The target is the mannose-specific EIIAB component of a Propionibacteriales phosphotransferase system, or possibly one domain of it.

Target sequence: MPGIIVTGHGHFATGIVSALELILGPQDGLVAVDFPEGDTATQITENLTSAVDSFGGGAVVVFSDLRGGQPFNVASALCTDHPNLRVAFGTNLPLLIEAVTRFGGNAIHVPDETLLEEVIRAGAESVGKFTVGTGASSAQDDWD

Starting binder, 80 residues: SEFEKELRKLARKIVREAFKKKPRLSAADIAEVAMEARRLAREAIERRYKENGLEEPSEEEKEKAANLLAKFVLEELRKQ

Backbone model:
């Protein structure tokens, strides 16, 4: 499994990693980097740099909360000096479950771009709303 | 160990049965399978202690069994 770093504002990273590990158990190579109130751009830079470097130049994927947020911007800037680093945004729990499940077993290289795109798509497709009558009709998953 | 071998057999059965029901597993399906595996592992270690005349396993021992079976389930899922 490549290194997986989750990062985001407040306790997004530790919070979502705790949910994942409750379900799947501890995951070696899964690291949470929070950006809590009071931390500076310098502090998140140091924390993310340290987390990436802890994988010894091996493959790493960063999953950030918000495109354009400081965690995302800092991680993206690190790509210049880390050719095996990839950065995603808009992270949710289904996305991370897919990542941990699908990236396993092949992990001295960055995930194939197709595989990363599939994991991201699965995460995006799991966002939705409850639709009245869904439980009564197997032929209609959604009114939309 | 013998218990570890039992858990590996159980993981293969759990994953095989999951794919009989659905040809592709969503993240929610994977979570449900993993949580069921954790419950079954806790039951398995409790049963093994009773069968050997031992006191009930500690919460730590149950959690280790649950984590181990969940790990084996993930390993089996990755083979798909």
């Amino acid at each position: 499994m490549p290194g997986i770093i989750v990062t985001g504002h407040g306790h997004f990273a530790t919070g979502i990693v705790s949910a994942l590990e409750l379900i799947l158990g501890p995951q070696d190579g899964l690291v949470a980097v929070d950006f809590p109130e009071g931390d500076t751009a310098t502090q998140i830079t140091e924390n993310l740099t340290s987390a990436v470097d802890s994988f010894g130049g091996g493959a790493v994927v960063v999953f950030s909360d918000l495109r354009g947020g400081q965690p995302f911007n800092v991680a993206s800037a690190l790509c210049t000096d880390h050719p095996n680093l990839r950065v995603a945004f808009g992270t949710n729990l289904p996305l991370l479950i897919e990542a941990v499940t699908r990236f396993g077993g092949n992990a001295i290289h960055v995930p194939d771009e197709t595989l990363l795109e599939e994991v991201i798509r699965a995460g995006a497709e799991s966002v939705g709303k409850f639709t009245v009558g869904t439980g009564a009709s197997s032929a209609q998953d959604d009114w939309d | 160990s013998e218990f570890e071998k039992e858990l590996r057999k159980l993981a293969r059965k759990i994953v095989r049965e999951a794919f009989k029901k659905k040809p592709r597993l969503s993240a929610a399906d994977i979570a449900e399978v993993a949580m069921e595996a954790r419950r079954l592992a806790r039951e398995a270690i409790e049963r093994r202690y009773k069968e050997n005349g031992l006191e009930e396993p500690s919460e730590e021992e149950k959690e280790k069994a649950a984590n181990l079976l969940a790990k084996f389930v993930l390993e089996e899922l990755r083979k798909q």

The site spans a helix end and loop at target I23–P26 and a second stretch at target P94–G104, both faced by binder helices 2 and 3. All structures and binding outcomes here are model predictions, and none is measured in an assay. Each mutant derives from the template, the best design so far. Residues belong to the binder unless marked as the target's.

## Mutant 1

I30→Y/M35→K gives a large predicted loss. In the template's helix 2, I30 packs against target I97 and T101, and M35 against target I23. The mutant has no reliable pose; a bulky ring and a charge may both suit these largely nonpolar surfaces poorly.

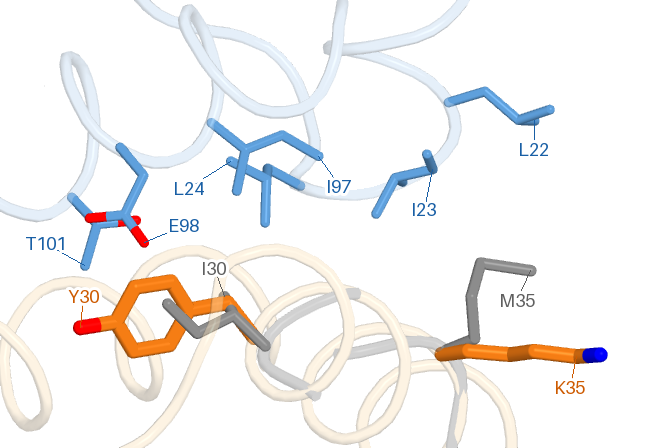
I30→Y/M35→K near target I23, I97 and T101, with old side chains gray, new ones orange and target residues blue. The close-ups each come from a single predicted structure, whose polar contacts are dashed; the description keeps to bonds found in a majority of the models.

## Mutant 2

A70→L/L74→R produces a predicted loss. In helix 3, A70 grazes target L24 and L74 rests firmly on it. The mutant cannot be placed confidently, perhaps because arginine puts a charge against that leucine.

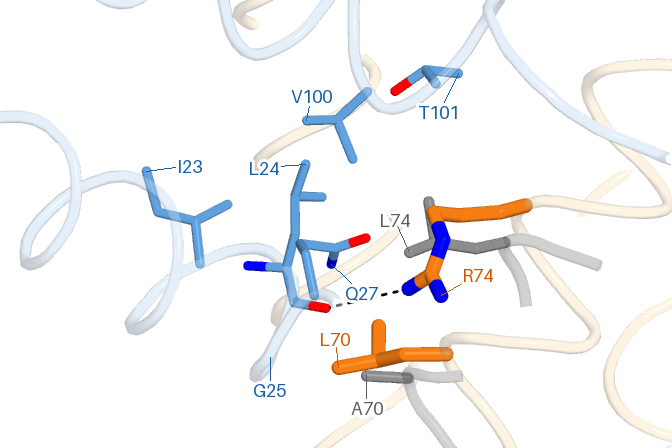
A70→L/L74→R near target L24, V100 and T101.

## Mutant 3

With M35→F/R78→Q, the predicted loss is large. M35 covers target I23, while R78 in helix 3 hydrogen-bonds to the backbone of target V100 and lies against target G104. No dependable pose emerges. Glutamine may lack the reach, or phenylalanine the flexibility, to keep these contacts.

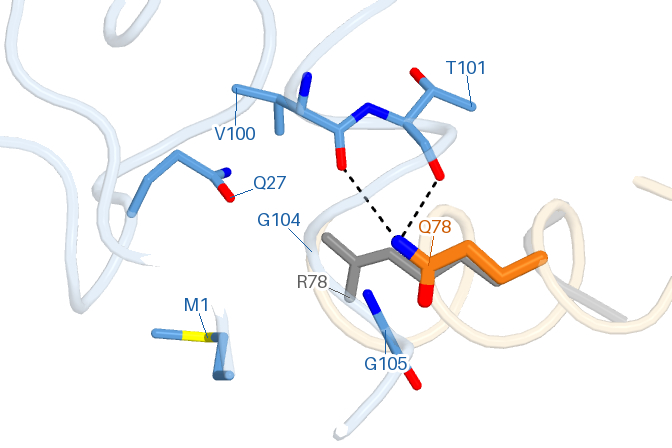
R78→Q near target V100, T101 and G104.

## Mutant 4

S26→R/I30→L leads to a large predicted loss. Loop residue S26 only brushes target E98, whereas I30 packs on target I97 and T101. The mutant's placement is uncertain. Leucine is as hydrophobic as isoleucine but branches differently, so shape may matter.

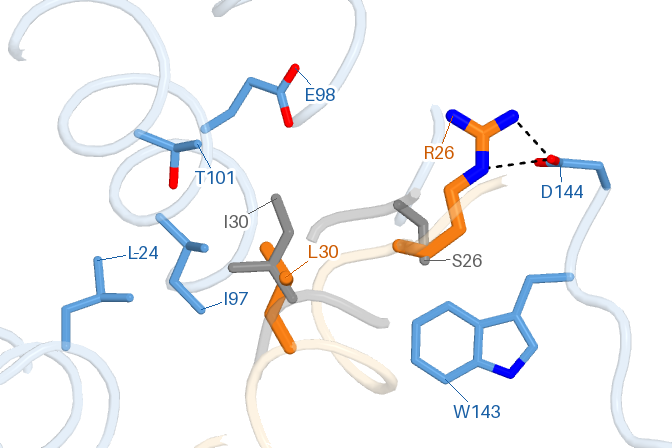
S26→R/I30→L near target I97, E98 and T101.

## Mutant 5

I30→L/R38→I also yields a large predicted loss, without a reliable pose. R38, in helix 2, makes only glancing contact with target L22–G25. The recurrence of L30 casts suspicion on it, although it is never tested alone.

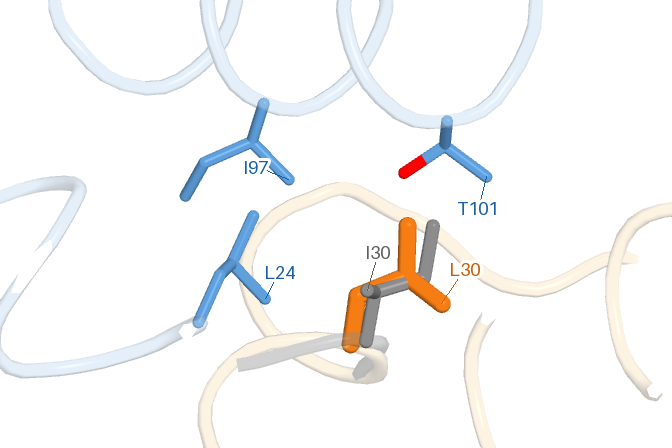
I30→L, overlaid on the template's pose, near target L24, I97 and T101.

## Mutant 6

R38→M/L74→K results in a large predicted loss. The mutant drops the arginine beside target L22–G25 and has no well-defined pose. As in mutant 2, a positive charge replaces the leucine on target L24, plausibly disrupting hydrophobic packing.

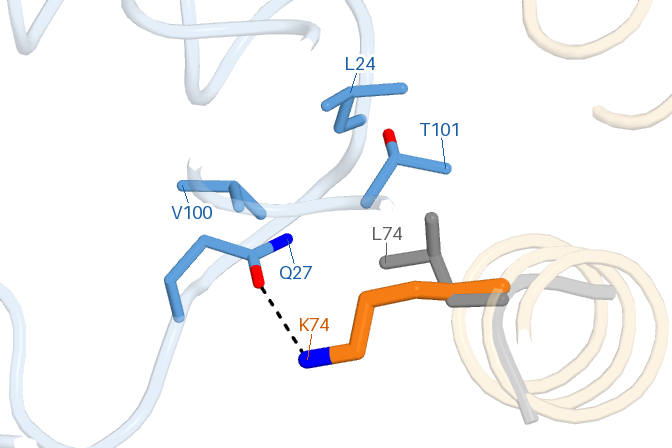
L74→K near target L24, V100 and T101.

## Mutant 7

S26→N/A70→F leaves predicted binding about unchanged. N26 skims target E98 as serine does. F70 packs on target L24, as A34 now does too, but L74 leaves that residue and A31 and M35 leave target I23. New packing seems to offset lost packing, and the template stays.

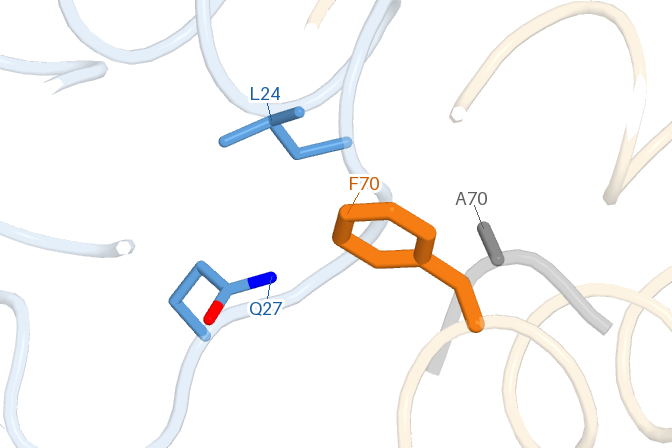
A70→F near target L24 and Q27.

## Mutant 8

A70→S/L77→V brings a predicted gain and becomes the template. Where alanine only grazes target L24, S70 hydrogen-bonds to its backbone. The shorter V77, in helix 3, retains little of leucine's packing on target T101. A31 leaves target I23, and binder R24 approaches the like-charged target R102. The new hydrogen bond is the likeliest benefit, though it is not isolated.

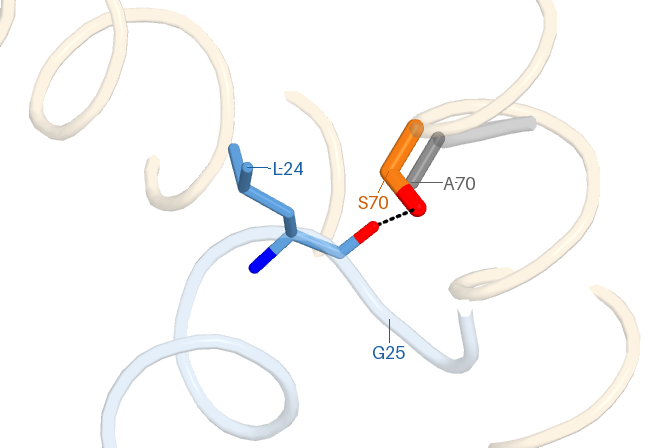
A70→S near target L24 and G25.

## Mutant 9

A34→G/R38→G incurs a large predicted loss. In this template A34, in helix 2, packs on target L24, and R38 borders target L22–G25. No trustworthy pose remains. Glycines remove both side chains and may destabilize the helix.

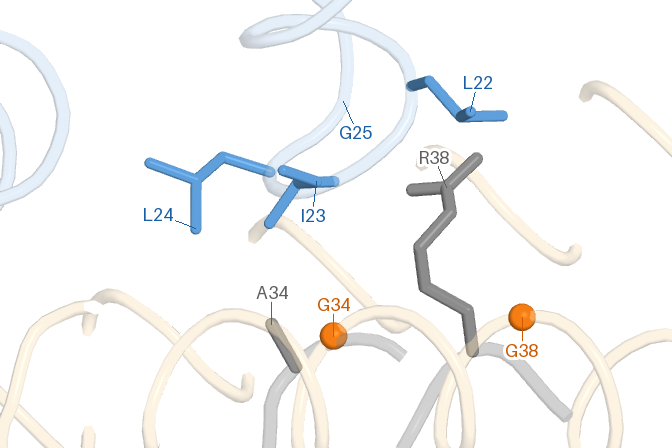
A34→G/R38→G near target L22–G25.

## Mutant 10

For E17→R/E32→R the result is a predicted gain, and both replacements carry forward. Position 17, in helix 1, makes no lasting target contact before or after. In helix 2, E32 has none either, but R32 packs on target W143, joined by A31. Arginine can lie favorably against an aromatic ring, and added positive charge may suit the target's acidic tail.

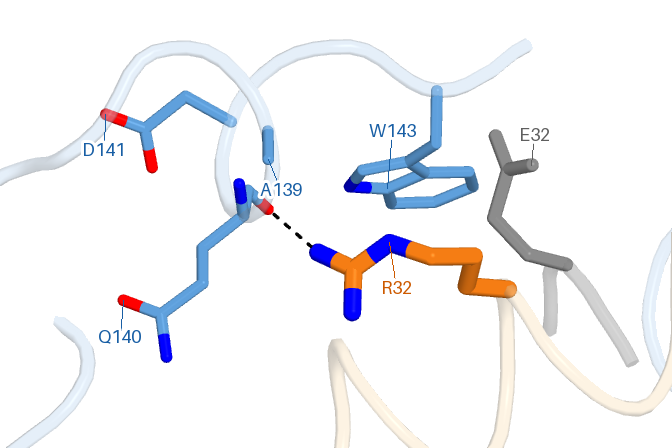
E32→R near target D141 and W143.

## Mutant 11

L74→A/R78→Y causes a large predicted loss. A74 gives up target L24 and only brushes target T101. Y78 packs on target T101 and R102, but lacks arginine's hydrogen bonds to the backbone of target V100 and T101. Fresh packing of A31 and A34 on target I23 apparently cannot compensate.

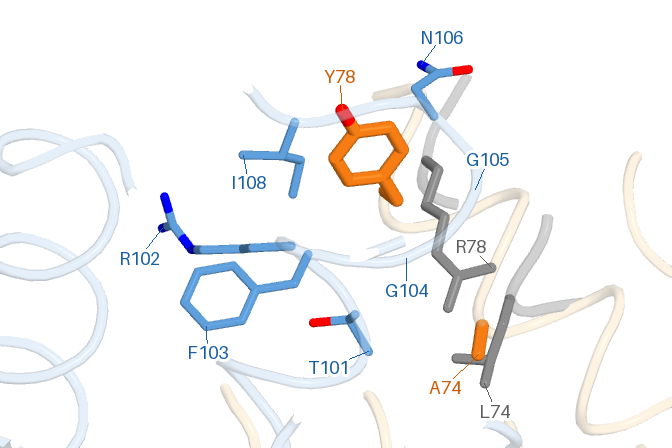
L74→A/R78→Y near target T101, R102 and G104.

## Mutant 12

A27→P/A34→S delivers a predicted gain and is the new template. P27 keeps alanine's packing on target P94 and I97 but, having no amide hydrogen, loses the backbone hydrogen bond to target E98. Proline is often tolerated at a helix start, as here in helix 2. S34 turns light contact with target I23 and L24 into a hydrogen bond to the target I23 backbone. Either replacement could be responsible.

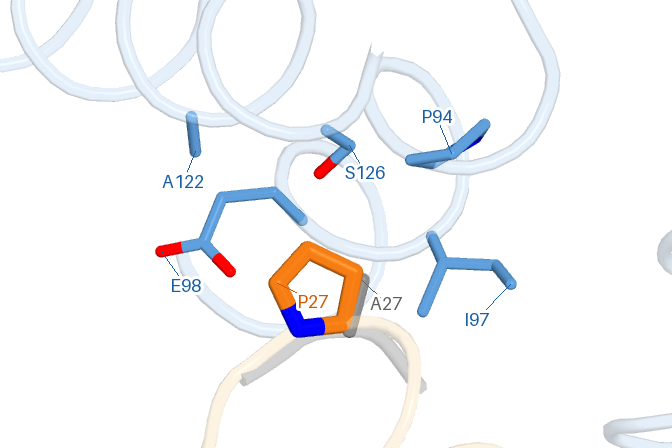
A27→P near target P94, I97 and E98.

## Mutant 13

P27→E/S70→A shows a large predicted loss. E27 still packs on target P94 and I97 but brings negative charge near target E98, while A70 cannot hydrogen-bond to target L24. A31 and M35 leave target W143, and L74 shifts from target L24 to T101. Repulsion and the missing bond probably both contribute.

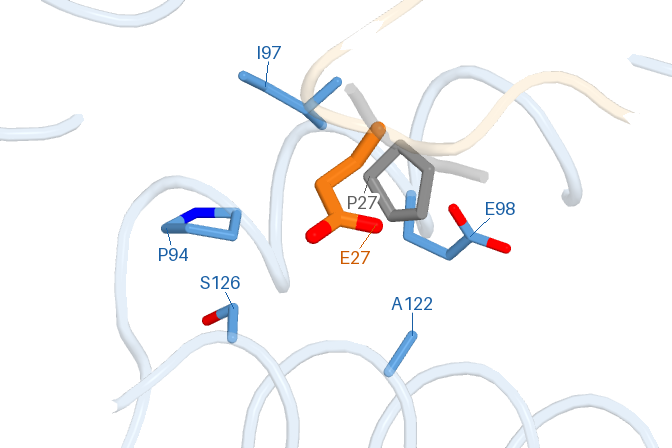
P27→E near target P94, I97 and E98.

## Mutant 14

With A31→F/R78→T comes a large predicted loss. F31 packs on target I23 instead of W143. T78 still meets target G104 but makes none of arginine's backbone hydrogen bonds. S34 and S70 lose theirs too, suggesting that the binder sits differently.

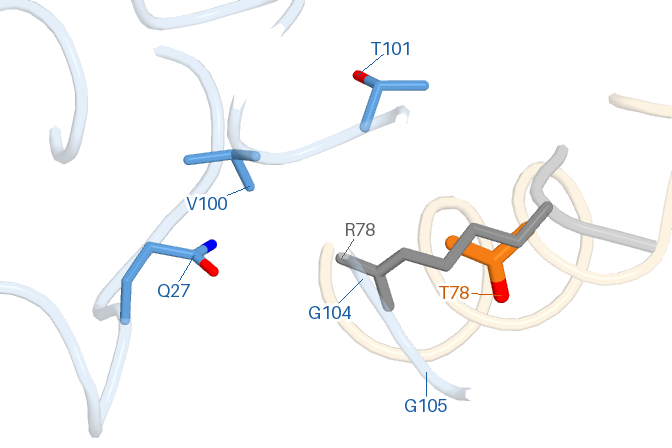
R78→T near target V100, T101 and G104.

## Mutant 15

I30→D/S70→V suffers a large predicted loss. D30 abandons the packing on target I97 and T101 and sits near the like-charged target E98. V70 packs on target L24 but lacks serine's hydrogen bond, and S34 loses its bond to target I23. The acid at a hydrophobic contact is a likely cause.

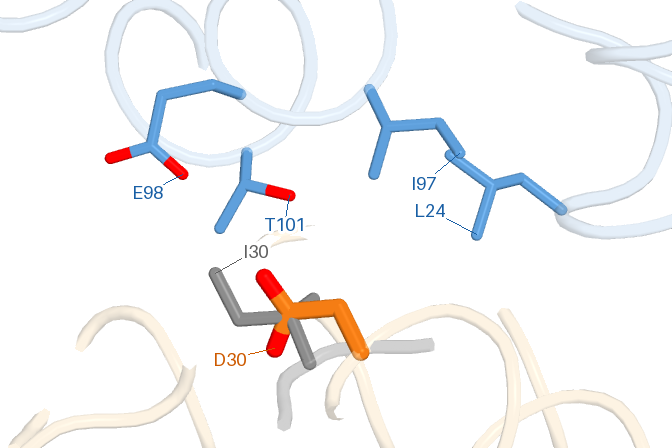
I30→D near target I97, E98 and T101.

## Mutant 16

S34→W/M35→I gives a large predicted loss. W34 trades the hydrogen bond to the target I23 backbone for one to target L24, and packs on target L24 and T101. I35 keeps little of methionine's contact with target I23 and none with target W143. A31 also leaves target W143, while S70 and L74 release target L24, so the large ring may displace its neighbors.

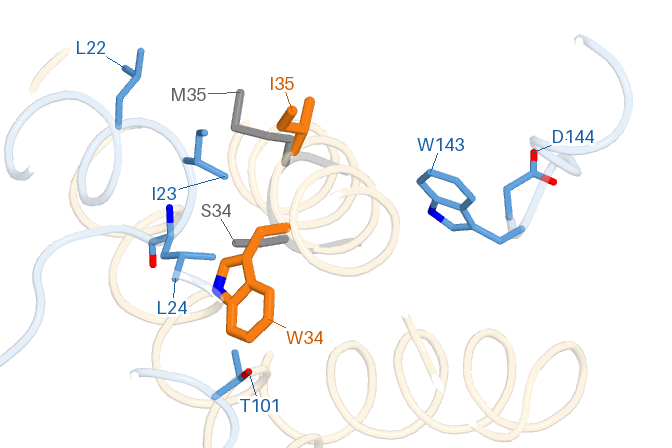
S34→W/M35→I near target I23, L24, T101 and W143.

## Mutant 17

The predicted loss for A31→T/R38→S is large. T31 moves from target W143 to I23, and S38 has no persistent contact where arginine skirts target L22–G25. I30 also leaves target T101, M35 leaves target W143, and S34 loses its hydrogen bond. As with F31, a larger side chain may not fit beside the tryptophan.

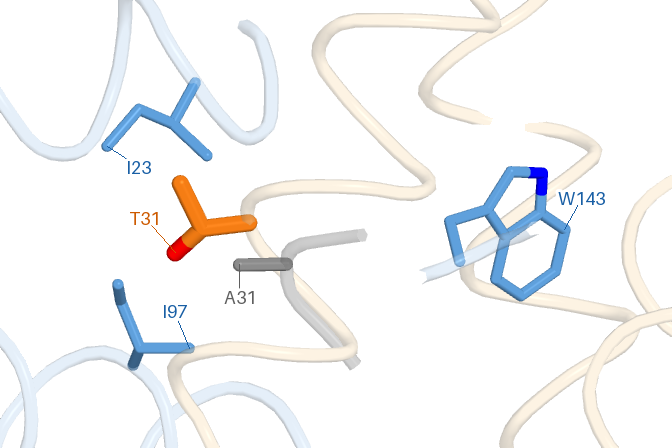
A31→T near target I23, I97 and W143.

## The resulting design

The best design overall is mutant 12, which carries E17→R/A27→P/E32→R/A34→S/A70→S/L77→V. It shows a large predicted gain over the start and has a confidently modelled interface.

Final binder: SEFEKELRKLARKIVRRAFKKKPRLSPADIARVSMEARRLAREAIERRYKENGLEEPSEEEKEKAANLLSKFVLEEVRKQ

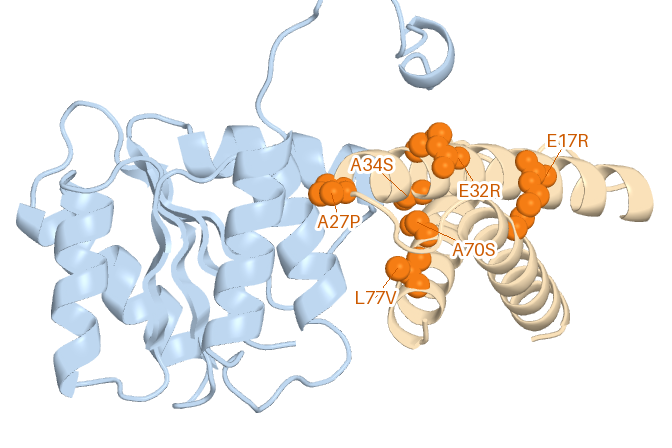
The final complex, with the target pale blue, the binder pale orange and side chains that differ from the start as orange spheres.

The predictions favor closely fitted nonpolar side chains: P27 on target P94 and I97, I30 on target I97 and T101, M35 on target I23 and W143, and L74 on target L24. A small residue at 31 and arginine at 32 complete the contact with target W143, and N67 rests on target P26. They also favor hydrogen bonds to the target backbone, from serines at 34 and 70 to target I23 and L24, and from the long R78 to target V100 and T101.

Predicted losses accompany acids at 27 or 30 near target E98, positive charges at 35 or 74, larger residues at 31, glycine or tryptophan at 34, and every tested replacement of I30, M35, L74 or R78. The same holds for R38, which its slight contacts do not explain. Because all replacements come in pairs, each single-position preference remains an inference.